Target: Transposase IS200-like domain-containing protein, from Gammaproteobacteria.

Target sequence: MSVCDNFNKGRHSCYSLHLHIVFVTKYRKKVFGDLHLQSLEATFRELCLGFDAELKEFNGEPDHVHLLISTSPNTPSVAKLVNSLKATSSRRIRREFNDVEGAFGKNVLWSRSYFAGTCGGAPLTVIRQYIEQQDRPH

Starting binder: MDENERKIFEQAAEVEKLNPDVTFGFHYDEDKDELLLEGILKDGSSRDIKSNLKNIDVDALKRFMRSYL

All structures and outcomes here are computed predictions, with no experiment to confirm them.

Problem: How does predicted binding shift, if at all, with the p.Asp2Asn variant of this binder?

Solution: It shifts downward in the prediction. The binder's loop residue Asp2 forms a backbone hydrogen bond with target Pro76, whereas the Asn variant has no reliable placement on the target. Asn offers the same backbone, so that bond does not explain the result. The lost negative charge may matter.

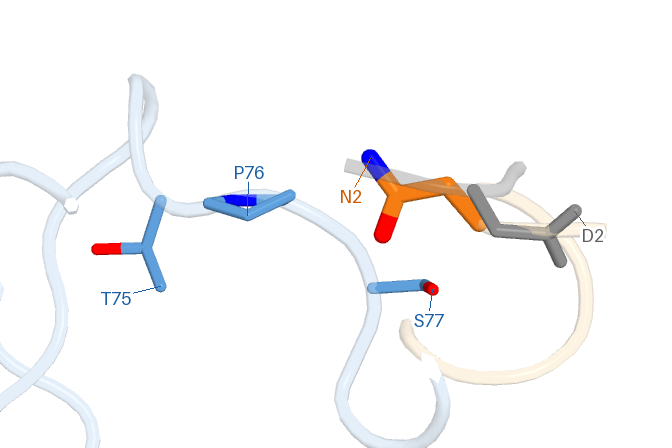
The p.Asp2Asn mutation, with the old side chain in gray, the new one in orange, and target Thr75, Pro76 and Ser77 in blue. Dashes in these pictures mark polar contacts in a single prediction; the description keeps to bonds found in a majority of the models.

Problem: Does the p.His27Phe variant gain or lose affinity for the target?

Solution: It loses predicted affinity. His27, on the binder's first strand, rests against target Phe115 and Tyr130. With Phe, the modelled complex becomes uncertain. Phe keeps an aromatic ring but lacks histidine's nitrogens, which suggests that aromatic character alone is not enough here.

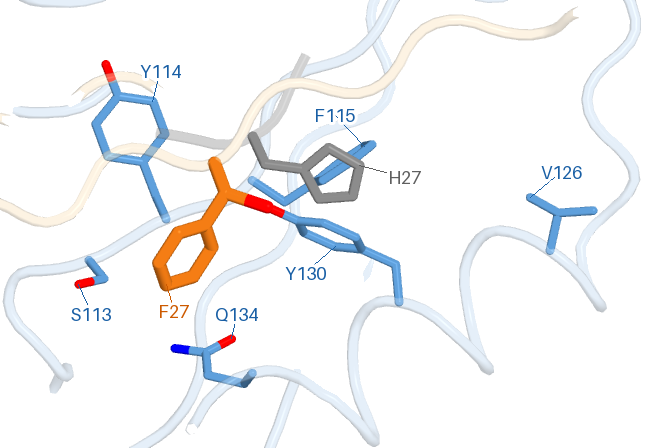
The p.His27Phe mutation among target residues including Phe115, Val126 and Tyr130.

Problem: Does p.Glu30Lys compromise binding relative to the running best?

Solution: Yes, it compromises predicted binding. The binder's loop residue Glu30 forms salt bridges with target Lys86 and Arg112, and also meets Arg112 through packing and a backbone hydrogen bond. The Lys design finds no dependable fit, plausibly because it brings a positive charge to an already positive patch.

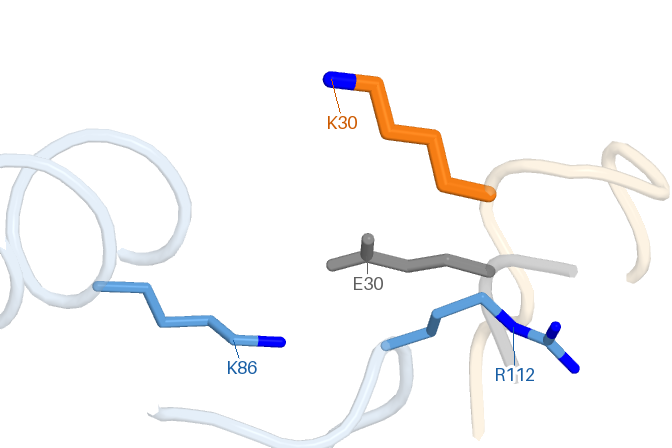
The p.Glu30Lys mutation beside target Lys86 and Arg112.

Problem: How does p.Ile40Val look for binding?

Solution: Very promising: predicted binding improves greatly. On the binder's second strand, Ile40 and its replacement both touch target Val126. Elsewhere, binder Phe9 gains contact with target Ala116. Val is branched and hydrophobic like Ile but one carbon smaller, which may let the surfaces settle together more easily. This design becomes the running best.

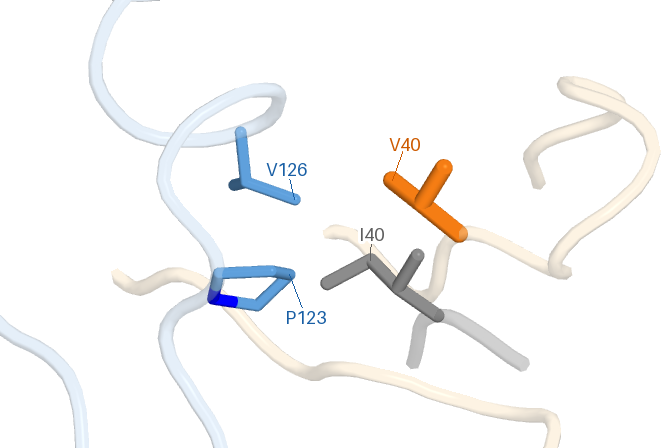
The p.Ile40Val mutation with target Pro123 and Val126.

Problem: With Val40 in the binder, which way does p.Asp2Asn move binding, if at all?

Solution: Predicted binding moves sharply downward. In the running best, binder Asp2 lies against target Ser77, while Asn again leaves the placement unresolved. The mutation does harm in both backgrounds, suggesting a role for the acidic side chain even though it has no salt bridge to the target.

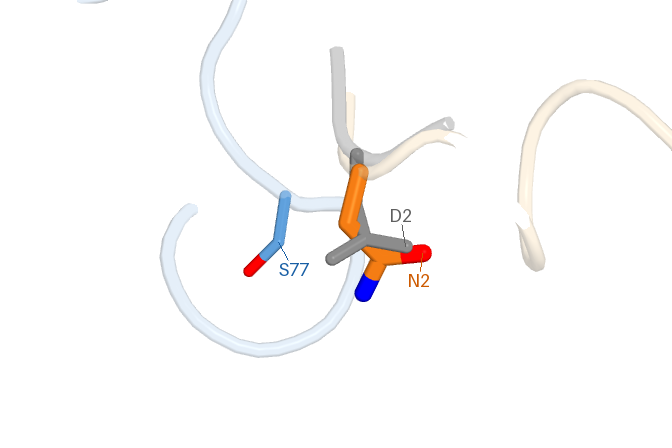
The p.Asp2Asn mutation next to target Ser77.

Problem: Is affinity gained or lost when p.Ala13Lys and p.Phe26Arg come together?

Solution: Much of the predicted affinity is lost. Ala13, in the binder's first helix, touches target Thr118. Phe26, on its first strand, packs against target Ala116 and shares a backbone hydrogen bond with it. The variant cannot be placed with confidence. Long, charged side chains may suit these close contacts poorly, but neither mutation can be singled out.

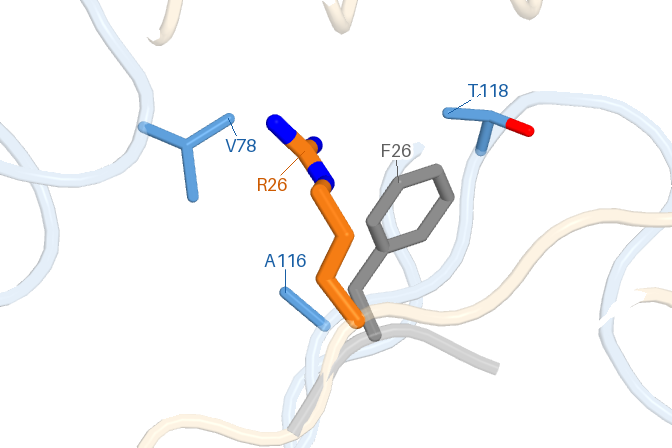
The p.Phe26Arg mutation with target Val78, Ala116 and Thr118.

Problem: Do p.Met1Leu and p.Glu30Thr together weaken binding relative to the running best?

Solution: Yes, predicted binding is far weaker. At the binder's tip, Leu1 keeps Met1's contact with target Thr71 and its backbone bond to Thr75, but trades Leu17 for Val78 and loses the backbone bond to Pro73. Binder Thr30 hydrogen-bonds to the backbone of target Arg112, without Glu30's salt bridges to Lys86 and Arg112. Binder Tyr28 gains contact with target Ala116. Losing the charge pairs is a plausible cost, though the mutations are not tested separately.

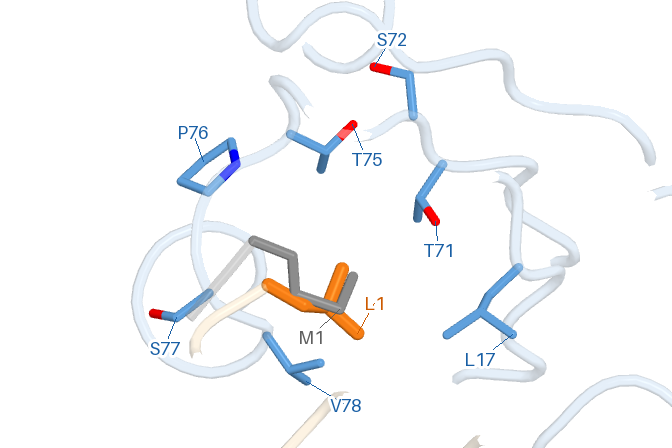
The p.Met1Leu mutation among target residues including Leu17, Thr71, Thr75 and Val78.

Problem: What is the outlook for binding with p.Asp2Arg and p.Tyr28Arg?

Solution: Very poor; predicted binding deteriorates steeply. Binder Asp2 sits against target Ser77, and Tyr28, on the binder's first strand, meets target Tyr114 through packing and a backbone hydrogen bond. With both arginines, no trustworthy arrangement emerges. One mutation reverses a charge and the other replaces an aromatic ring with a flexible, charged chain, so either or both could be responsible.

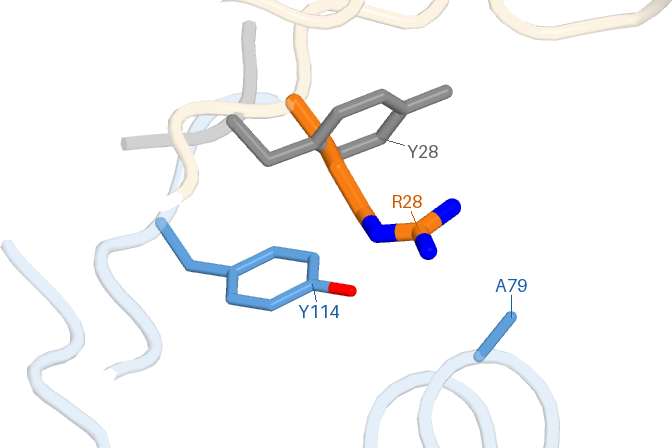
The p.Tyr28Arg mutation with target Ala79 and Tyr114.

Problem: How does binding shift, if at all, with p.Asp31Glu?

Solution: It is predicted to shift far downward. The binder's loop residue Asp31 lies against target Arg112 and forms a salt bridge with it. Glu keeps the contact without the bridge, and binder Glu30 loses its own bridge to Arg112 too. Since the charge is unchanged, the extra side-chain length probably upsets the geometry of this cluster.

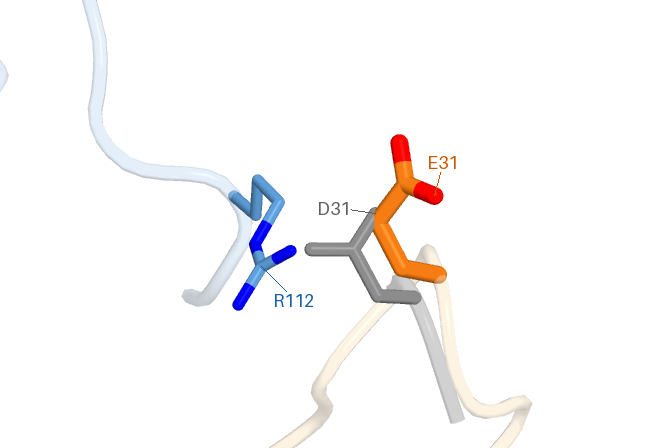
The p.Asp31Glu mutation beside target Arg112.

Problem: Does the p.Glu5Ser variant gain or lose affinity?

Solution: It loses a great deal of predicted affinity. From the binder's first helix, Glu5 hydrogen-bonds to the backbone of target Val78 and Ala79 and rests against Val78. The Ser design has no well-defined position on the target. A carboxylate suits the exposed backbone NH groups at the start of a helix, and Ser is probably too short to reach them.

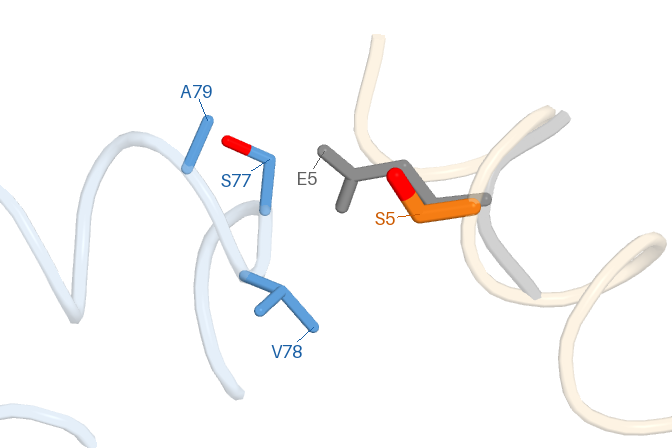
The p.Glu5Ser variant laid onto the earlier design's pose, with target Ser77, Val78 and Ala79.

Problem: Do p.Asn4Asp and p.His27Phe compromise binding relative to the running best?

Solution: Yes, predicted binding suffers severely. Asn4, in the binder's first helix, has no consistent contact with the target, while binder His27 lies against target Phe115 and Tyr130. The variant's fit is uncertain. Phe27 is unfavorable on its own in the starting binder, making it the likelier cause, but a contribution from Asp4 cannot be excluded.

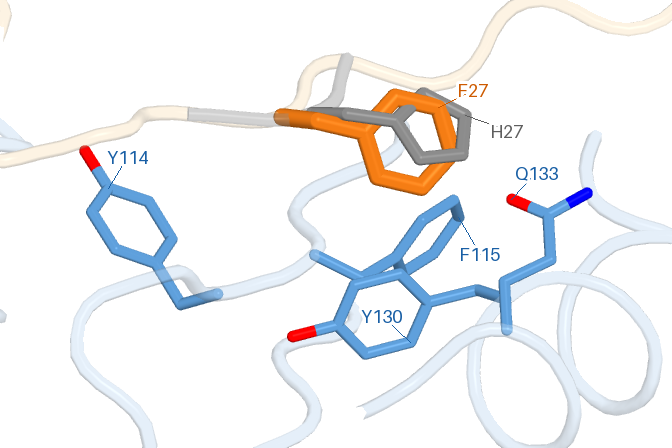
The p.His27Phe mutation with target Tyr114, Phe115, Tyr130 and Gln133.

Problem: How does p.Tyr28Ser look for binding?

Solution: Very poor; modelled binding falls a long way. Binder Tyr28 has both packing and a backbone hydrogen bond with target Tyr114, whereas the Ser design cannot be positioned reliably. Ser could in principle make the same backbone bond, and it also carries a hydroxyl, so the missing ring is the probable cost.

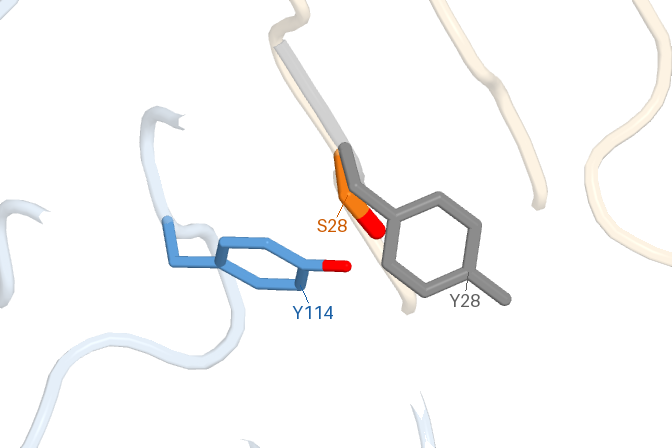
The p.Tyr28Ser mutation beside target Tyr114.

Problem: Which way does binding shift, if at all, with p.Lys17Arg and p.Ile49Val?

Solution: Predicted binding shifts upward. Position 17 is in the binder's first helix and position 49 on its third strand, and neither keeps up a contact with the target before or after. Elsewhere, binder Glu30 loses its salt bridge to target Lys86. The contacts do not explain the gain, and neither of these conservative mutations can take the credit alone. Both join Val40 in the running best.

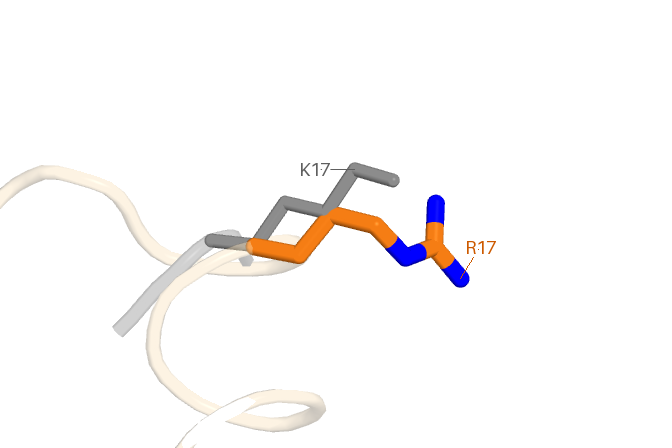
The p.Lys17Arg mutation, with no target residue near enough to be drawn.

Problem: Is affinity for the target gained or lost with p.Tyr28Phe?

Solution: The design gains predicted affinity. Binder Phe28 preserves Tyr28's packing and backbone hydrogen bond with target Tyr114. Farther away, binder Met1 gains a backbone bond with target Pro73, and binder Glu5 a hydrogen bond to target Ser77. Taken with the Ser and Arg designs, this suggests that the ring is what matters here and the hydroxyl is dispensable. Phe28 is carried into the running best.

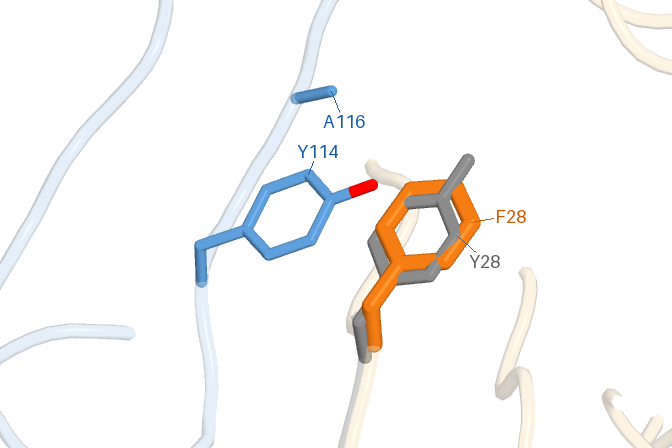
The p.Tyr28Phe mutation with target Tyr114 and Ala116.

Problem: Do p.Phe28Asn and p.Glu30Asn weaken binding relative to the running best?

Solution: Yes, binding is expected to be much weaker. Binder Phe28 rests on target Tyr114 and binder Glu30 forms a salt bridge with target Arg112, each also making a backbone bond to its partner. With the asparagines, the complex is poorly defined. A small, neutral amide supplies neither an aromatic surface nor a negative charge, which may explain the drop, although the share of each mutation is unknown.

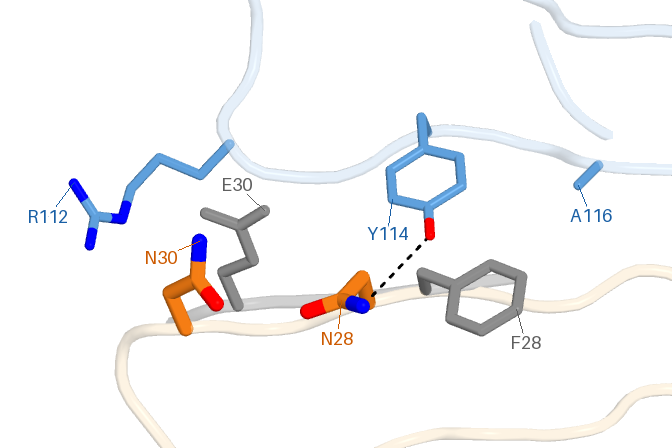
The p.Phe28Asn and p.Glu30Asn mutations with target Arg112, Tyr114 and Ala116.

Problem: What is the outlook for binding with p.Ala13Ser?

Solution: Unremarkable, with predicted binding about the same. Binder Ala13 sits against target Thr118, while Ser only grazes target Leu17, Thr118 and Cys119. A second small residue seems to be tolerated, but its hydroxyl finds no steady hydrogen bond to the target. The running best keeps Ala13.

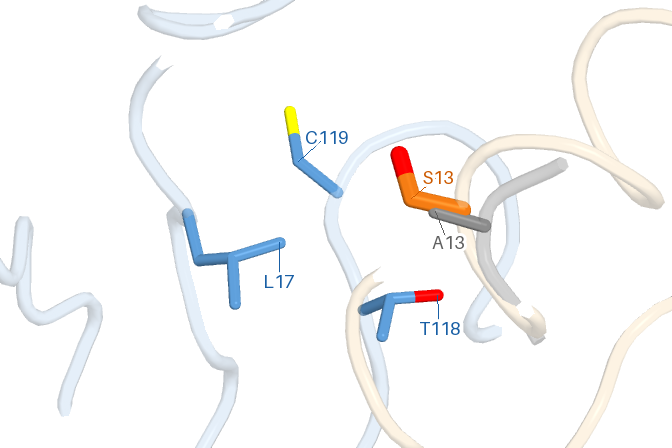
The p.Ala13Ser mutation with target Leu17, Thr118 and Cys119.

Problem: How does binding shift, if at all, with p.Ala12Asn?

Solution: Computed binding shifts sharply downward. Ala12, in the binder's first helix, only brushes target Thr118. Asn packs against that residue and hydrogen-bonds to both its backbone and its side chain, but binder Glu16 loses its own hydrogen bond to Thr118. The larger side chain may displace a more useful partner or crowd the helix, so added contacts need not make a better design.

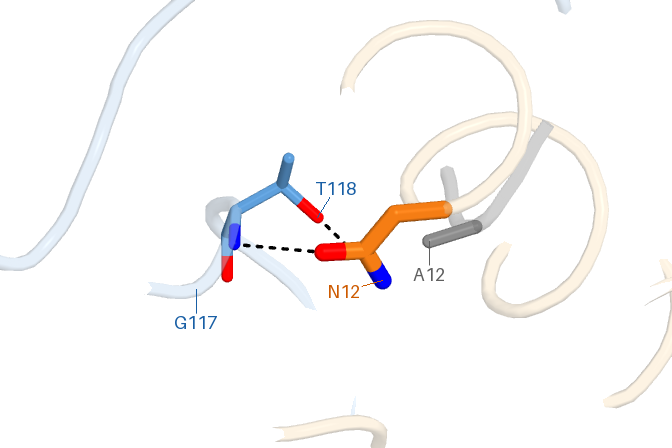
The p.Ala12Asn mutation with target Gly117 and Thr118.

The best design overall carries p.Lys17Arg, p.Tyr28Phe, p.Ile40Val and p.Ile49Val. It is predicted to bind far better than the starting binder, and its interface is modelled with confidence.

Final binder: MDENERKIFEQAAEVERLNPDVTFGFHFDEDKDELLLEGVLKDGSSRDVKSNLKNIDVDALKRFMRSYL

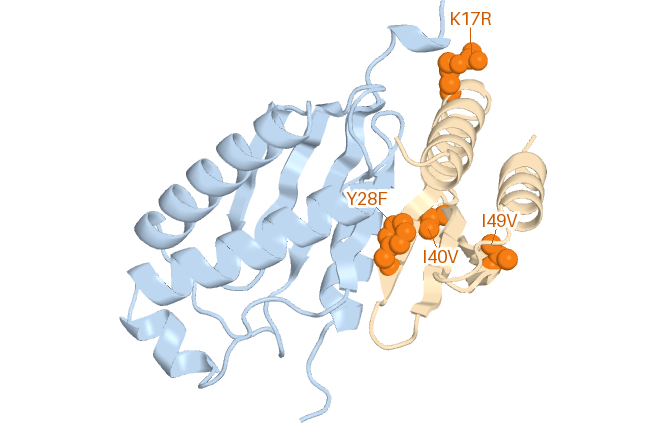
The whole final complex, with the target in pale blue, the binder in pale orange, and the side chains that differ from the start as orange spheres.

The predictions favor a binder whose first strand pairs with the target's strand, through backbone bonds from binder Phe26 to target Ala116 and from binder Phe28 to target Tyr114. Position 28 appears to need an aromatic ring, with Phe ahead of Tyr, while position 27 prefers His to Phe against target Phe115 and Tyr130. In the following loop, binder Glu30 and Asp31 supply negative charge at a suitable reach for target Arg112. Facing target Val126, binder position 40 does much better with Val than with Ile.

Near the binder's N-terminus, the predictions favor keeping Asp2, along with Glu5 to reach the backbone of target Val78 and Ala79. Binder Met1 and Phe9 cover the hydrophobic surface around target Leu17 and Val78, though Met1 is never changed alone and Phe9 is never changed. Small residues suit binder positions 12 and 13 beside target Thr118, where binder Glu16 makes a hydrogen bond. Binder Arg17 and Val49 are favored as a pair, for reasons the contacts do not show.

The changes to avoid, by these predictions, are neutralizing or reversing the binder's acidic residues at positions 2, 5 and 30, lengthening Asp31, removing the ring at position 28, and adding bulk beside target Thr118.